User: What surface does this 94-residue minibinder cover on its target, a dinitrogenase iron-molybdenum cofactor biosynthesis domain-containing protein from Methanobrevibacter arboriphilus?

Target: MSYRIAVTSDDGEYVNQHFGQATHFLLFEVEDDGNYEYLGSVKNNPTCNSDEKNKSEQAIALIDDVSILITQNLGKKPLEICIEKGIKPIISYKAIDDALDQAISDYNQ

Starting binder: DGEPYSEEPRRAYLEILSKADEEDIRNFVEMLFRRHGLEEEAEYLLENYSFEDLKDVYTELYLEVTRRFDDFDEEGERRVVREFLERMRERKAQ

Predicted structure:
Amino acid sequence: MSYRIAVTSDDGEYVNQHFGQATHFLLFEVEDDGNYEYLGSVKNNPTCNSDEKNKSEQAIALIDDVSILITQNLGKKPLEICIEKGIKPIISYKAIDDALDQAISDYNQ
Amino acid sequence: DGEPYSEEPRRAYLEILSKADEEDIRNFVEMLFRRHGLEEEAEYLLENYSFEDLKDVYTELYLEVTRRFDDFDEEGERRVVREFLERMRERKAQ
């Protein structure tokens, strides 16, 4: 059964965005054999901090079908939402390919 | 200095952070300290701390930022990093 991974990145090379400031989610489909395919990006509009609860819910709604979220940093509110929705957060500062390889290896365990 | 973590989010963070490898931790130190103009302090940590010690630094800073701030922002990071450096200098002076 396939699943999806979201990565916060604006350069397409590194996990280089904090979740709360992320402007782009890169989406990947992972097949049963562990190979993955880039599906495209989803743009997010990080707002000012006047309504933090709404910001986190809106951002996660853009990726609510993923099993894994890879990001540089994840605040407490979005972490709680990920737990509620069954999204596994991974903190990474690596090149995207390396982060994906690690995440996929850990997921199959 | 803010509220303690509730148990479930804190446990989740500790599990997530325990998976960090040396590349993640070194990149975190580089990124965090350089963002605040603290390149010499970053180099000192990277040259003088073992991987285990750097992992402790990473975990401490990450948990403190996420405990005090719902989002990871520049001003919150600066305060946490400054407080950490003050503690580190006090230990070194002993």
């Amino acid at each position: 059964m396939s699943y999806r991974i979201a990565v916060t990145s604006d350069d397409g090379e590194y996990v280089n965005q904090h979740f709360g400031q992320a402007t782009h989610f890169l989406l990947f489909e992972v097949e049963d054999d562990g190979n993955y395919e880039y599906l495209g990006s989803v743009k997010n509009n990080p707002t000012c901090n006047s309504d933090e609860k709404n910001k986190s819910e809106q951002a996660i709604a853009l990726i609510d079908d993923v099993s894994i979220l890879i990001t540089q940093n994840l605040g407490k509110k979005p972490l709680e939402i990920c737990i509620e929705k069954g999204i596994k957060p991974i903190i990474s500062y690596k090149a995207i390919d390396d982060a994906l390889d690690q995440a996929i290896s850990d997921y199959n365990q | 200095d803010g509220e303690p973590y509730s148990e479930e989010p804190r446990r989740a963070y500790l599990e997530i952070l325990s998976k960090a490898d040396e590349e993640d931790i070194r990149n975190f130190v580089e990124m965090l300290f350089r963002r605040h103009g603290l390149e010499e302090e970053a180099e000192y940590l990277l040259e003088n701390y073992s991987f285990e010690d750097l992992k402790d630094v990473y975990t401490e800073l990450y948990l403190e930022v996420t405990r005090r701030f719902d989002d990871f922002d520049e001003e919150g990071e600066r305060r946490v990093v400054r407080e950490f450096l003050e503690r580190m200098r006090e230990r070194k002076a002993q």

Model: It covers a hydrophobic patch formed by the target's L79, P89, I91 and Y93, with the N73 to K76 stretch at one edge and K94 at another. All structures and binding outcomes here come from computation, not measurement. Each mutant is built on and compared with the reference, the best design so far.

User: What does P9E do in the binder's first helix?

Model: Computed binding goes up, and this mutant becomes the reference. Proline only grazes target K76, L79 and E80, whereas glutamate rests against K76. A negative charge plausibly suits that lysine.

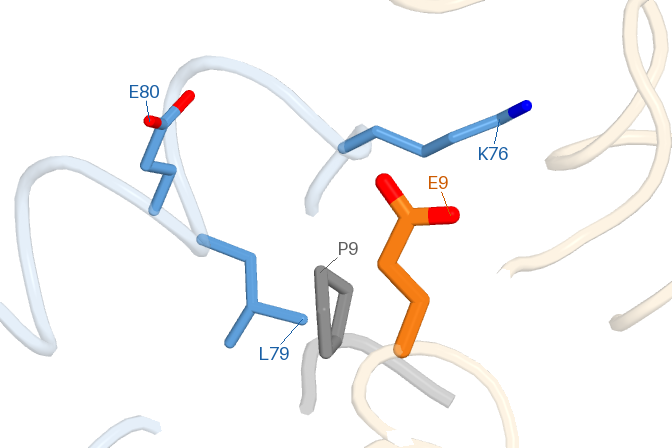
P9E, with the old side chain gray, the new one orange, and target K76, L79 and E80 blue. In every panel, a dashed line is a polar contact in that particular model; the discussion ignores those that don't recur across predictions.

User: And D73M, in a loop?

Model: Predicted affinity is about the same, so the reference stays. Aspartate has no steady partner, and methionine reaches target C48 without evident benefit.

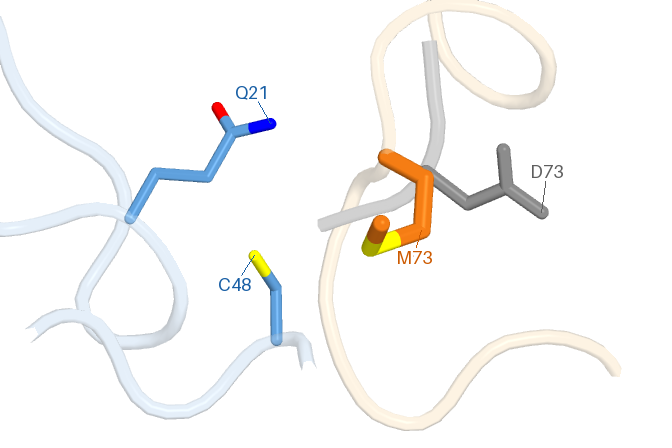
D73M with target Q21 and C48.

User: What about the loop edit D21P?

Model: It is a far poorer predicted binder, with no reliable placement on the target. The aspartate forms a salt bridge with target K94. Proline removes that charge and may also distort the loop.

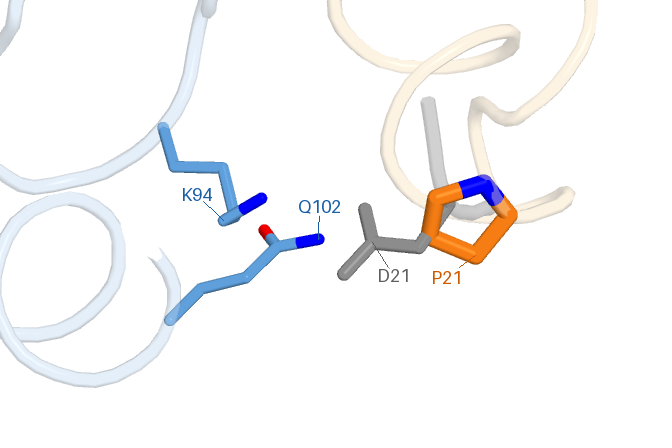
D21P overlaid on the reference pose, with target K94 and Q102.

User: How do Y62F in helix 4 and D71G in a loop fare together?

Model: The pair is computed to be favorable, and both edits join the reference. Phenylalanine stays against target N73 but gives up tyrosine's I91 contact and its hydrogen bonds to N73 and the L74 backbone. Glycine sheds a salt bridge with target K55, along with a possible repulsion from E52. Neither edit can be credited alone.

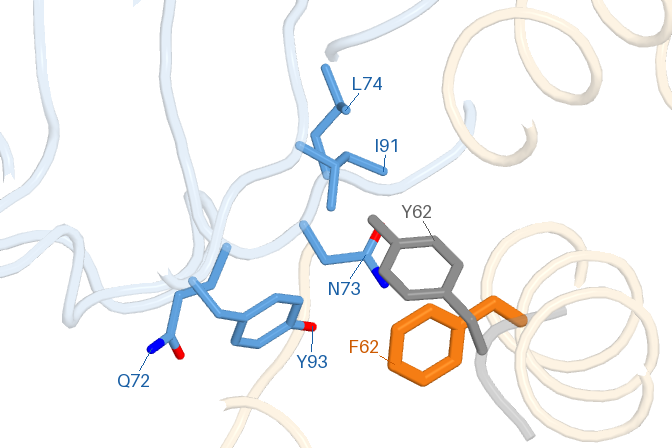
Y62F with target N73, L74, I91 and Y93.

User: Does I16L in helix 1 matter?

Model: Computed binding goes down. Both isomers sit against target P89 and I91, so the contacts reveal little, though isoleucine's branching may fit better.

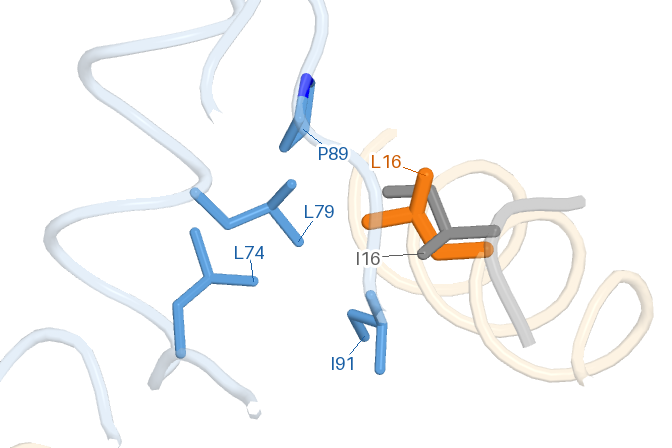
I16L with target L79, P89 and I91.

User: What happens with N27R in helix 2?

Model: Predicted affinity is lower. Arginine, like asparagine, lies against target Y93 and hydrogen bonds to its backbone, and it also reaches Y14. Losses elsewhere, including the hydrogen bond from binder R35 to target Q72, may outweigh that gain.

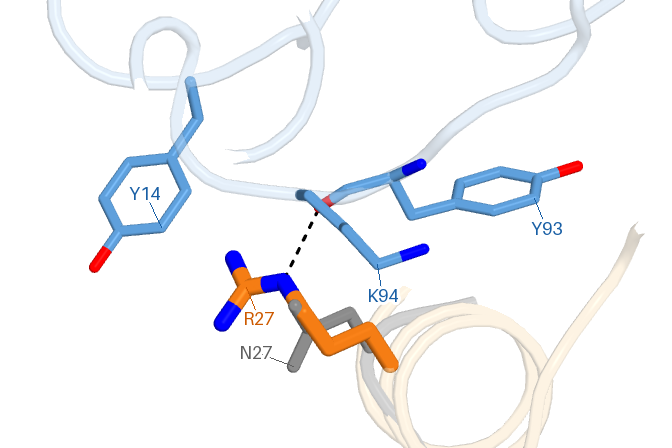
N27R with target Y14, Y93 and K94.

User: And Y13F in helix 1, combined with F62L?

Model: Computed binding is essentially unchanged, and neither edit is kept. Position 13 loses its hydrogen bond to target N73 but still covers L79 and I91, while position 62 goes from resting on N73 to brushing it. The ring at 13 may matter more than its hydroxyl, though the pairing leaves this uncertain.

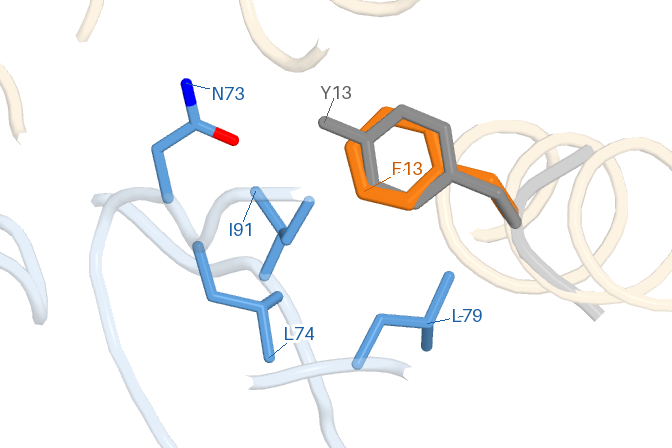
Y13F with target N73, L79 and I91.

User: What about F69N, in a loop?

Model: Predicted affinity holds level, and the reference stands. Phenylalanine only skims target G75 and K76, and asparagine makes no lasting contact, so there seems little to lose.

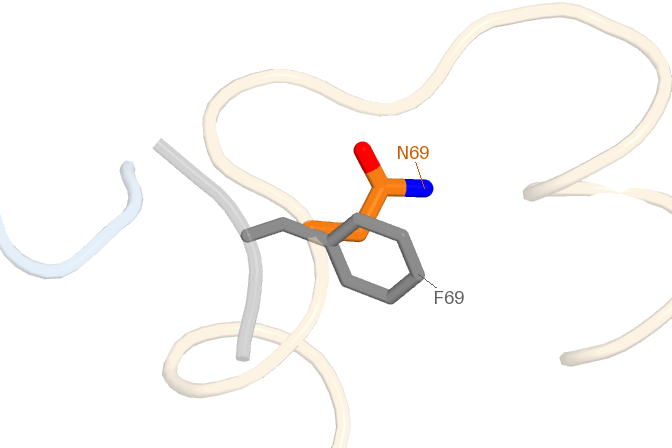
F69N on the binder.

User: How does R67L in helix 4 do?

Model: It is computed to be unfavorable. A faint contact with target K76 gives way to faint ones with N73 and L74. The binder also shifts, and its Y13 loses hold of target N73 and I91, which may explain the cost.

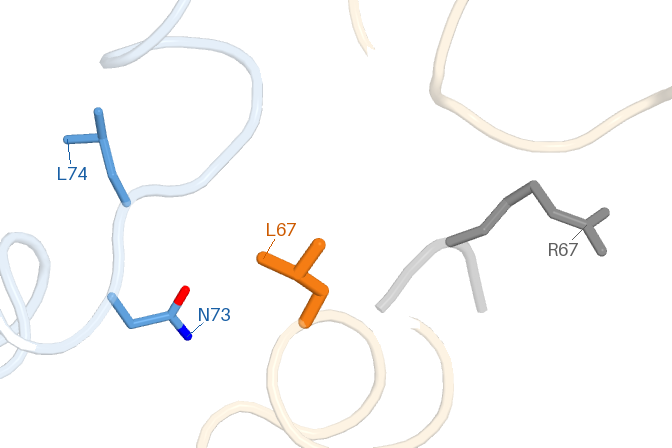
R67L with target N73 and L74, the old binder overlaid on the new pose.

User: And L17F in helix 1?

Model: This mutant is a poorer predicted binder. Phenylalanine presses on target I91, which leucine hardly reaches, but binder Y13 loses its contacts with I91 and N73. The added ring may crowd that neighbor.

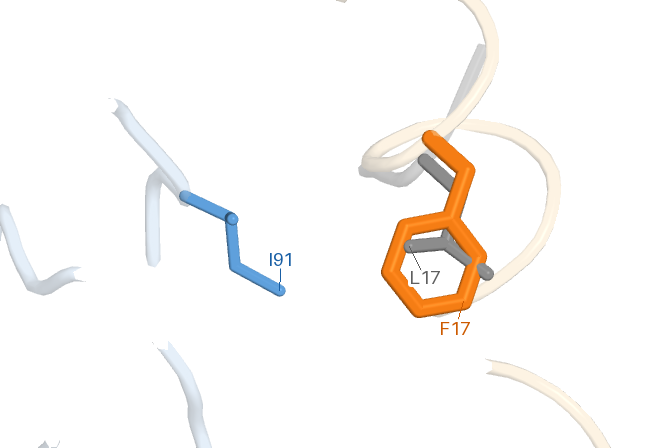
L17F with target I91.

User: What does H36E do in helix 2?

Model: Computed binding drops. Neither side chain steadily touches the target, so no direct contact explains it. Elsewhere, binder E9 loses its salt bridge with target K76.

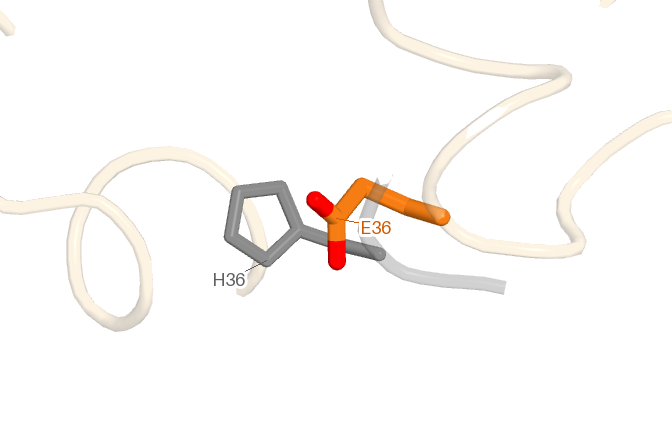
H36E on the binder.

User: And E77H in helix 5?

Model: Predicted affinity is far lower. Both side chains merely graze target H18. Binder E9 loses its salt bridge to target K76 and binder Y13 its hydrogen bond to target N73, but the contacts do not clearly account for so large a fall.

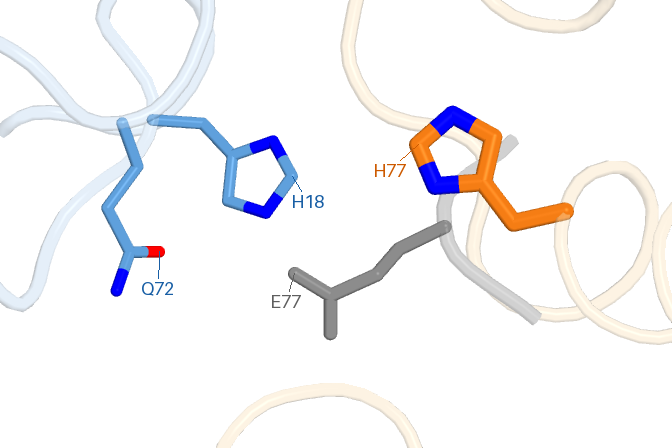
E77H with target H18 and Q72.

User: What about the loop edit A20L?

Model: It gives a better predicted binder, which becomes the reference. Alanine makes no steady contact, while leucine reaches target I91 and Y93, probably burying more of the hydrophobic patch. Binder Y58 also gains hydrogen bonds to target N73 and Y93.

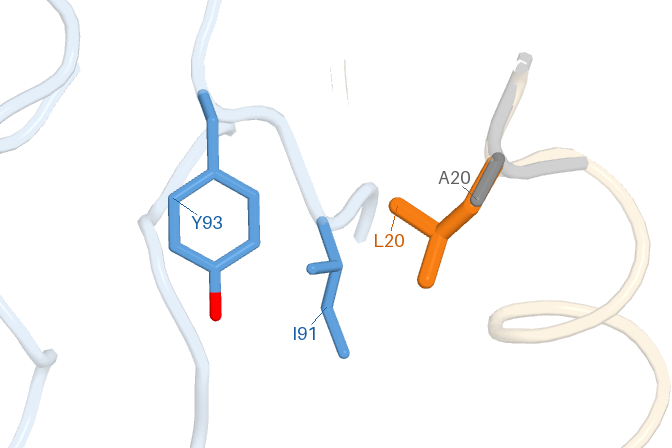
A20L with target I91 and Y93.

User: How does D21E compare?

Model: Computed binding hardly moves, so aspartate stays. Glutamate preserves the salt bridge to target K94 and adds a hydrogen bond to Q102. Either acid appears to serve.

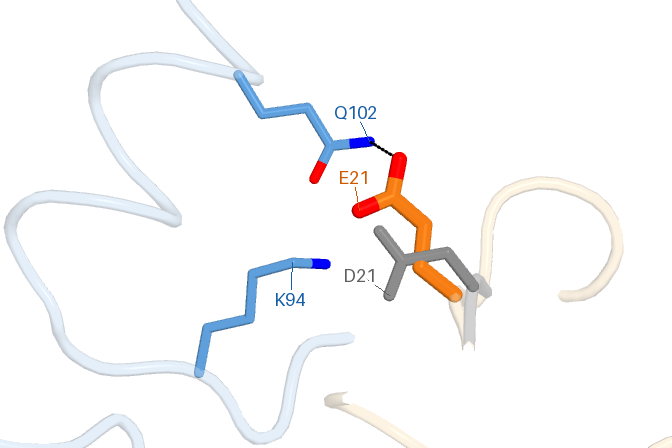
D21E with target K94 and Q102.

User: And L20F together with D73K?

Model: The combination is computed to be strongly unfavorable. Phenylalanine meets target I91 and Y93 as leucine does, and lysine, like aspartate, only brushes target Q21. Binder Y5, Y13 and M31 lose contacts. The ring may be too bulky, but the charge reversal could also contribute.

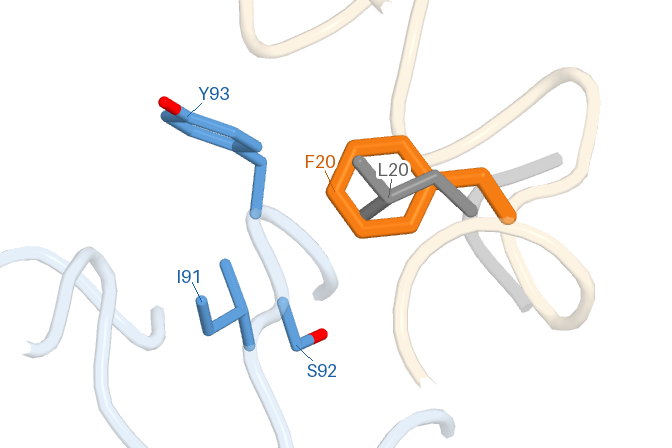
L20F with target I91, S92 and Y93.

User: What do Y58A and F62H do in helix 4?

Model: Predicted affinity is lower. Alanine gives up tyrosine's packing against target Y93 and its hydrogen bonds to N73 and Y93. Histidine touches both and hydrogen bonds to Y93, where phenylalanine only grazes N73. It may compensate incompletely or carry a cost of its own.

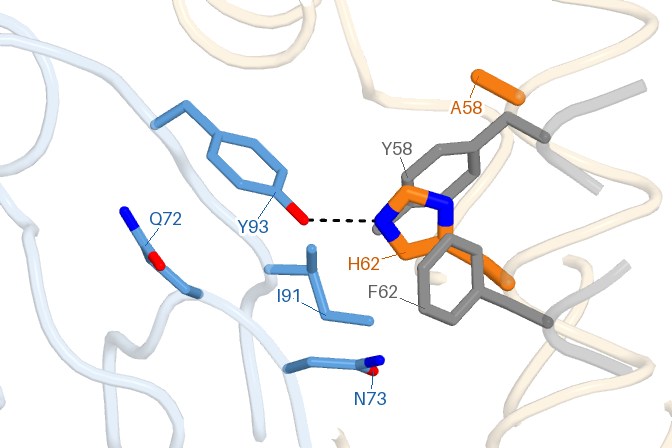
Y58A and F62H with target Q72, N73, I91 and Y93.

User: And L32M in helix 2?

Model: Computed binding goes down. Leucine lightly touches target Q72 and Y93, and methionine only Q72. The effect may be indirect, since binder Y13 trades target N73 and I91 for hydrogen bonds to the L74 and G75 backbone.

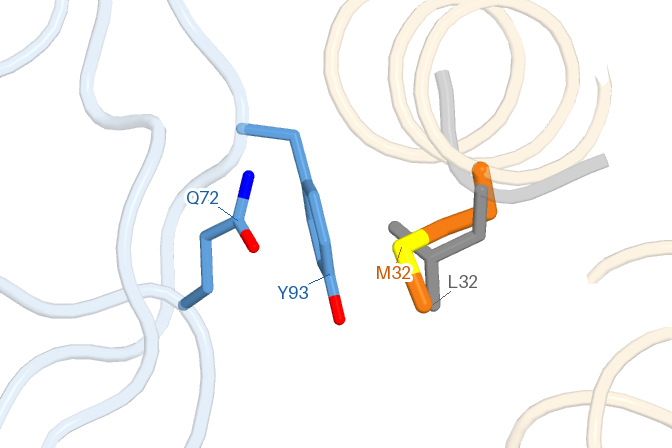
L32M with target Q72 and Y93.

User: Which design comes out best overall?

Model: The one carrying P9E, A20L, Y62F and D71G. It is a far better predicted binder than the start, and its interface is modelled with confidence.

Final binder: DGEPYSEEERRAYLEILSKLDEEDIRNFVEMLFRRHGLEEEAEYLLENYSFEDLKDVYTELFLEVTRRFDGFDEEGERRVVREFLERMRERKAQ

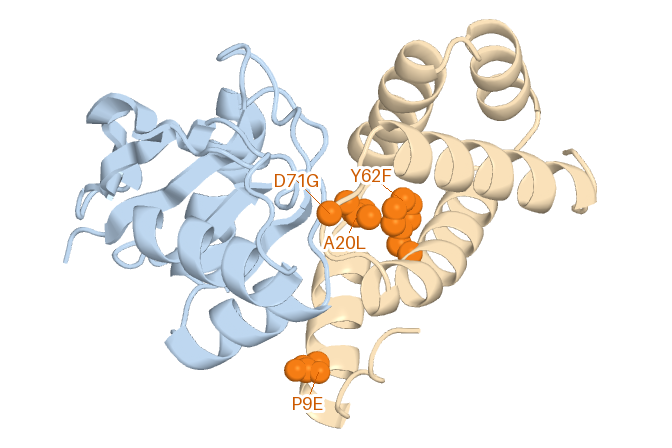
The final complex, with the target pale blue, the binder pale orange and side chains that differ from the start as orange spheres.

User: What does this target want from a binder?

Model: The predictions favor well-fitted hydrophobic side chains over target L79, P89, I91 and Y93: an aromatic ring at binder position 13, isoleucine at 16 and leucine at 20. Acidic residues suit the flanking lysines, with binder E9 facing target K76, and binder D21 and D24 facing K94. Hydrogen bonds complete the interface, from binder D24 and N27 to the backbone of target Y93, and from binder Y58 to target N73 and Y93. Phenylalanine at 62 and glycine at 71 are supported only as a pair.

The predictions argue against proline at 21, leucine at 16, phenylalanine at 17 and arginine at 27, and against the combinations L20F with D73K and Y58A with F62H. Binder positions 32, 36, 67 and 77 also call for caution: they make little or no contact with the target, yet the edit tried at each lowers computed binding.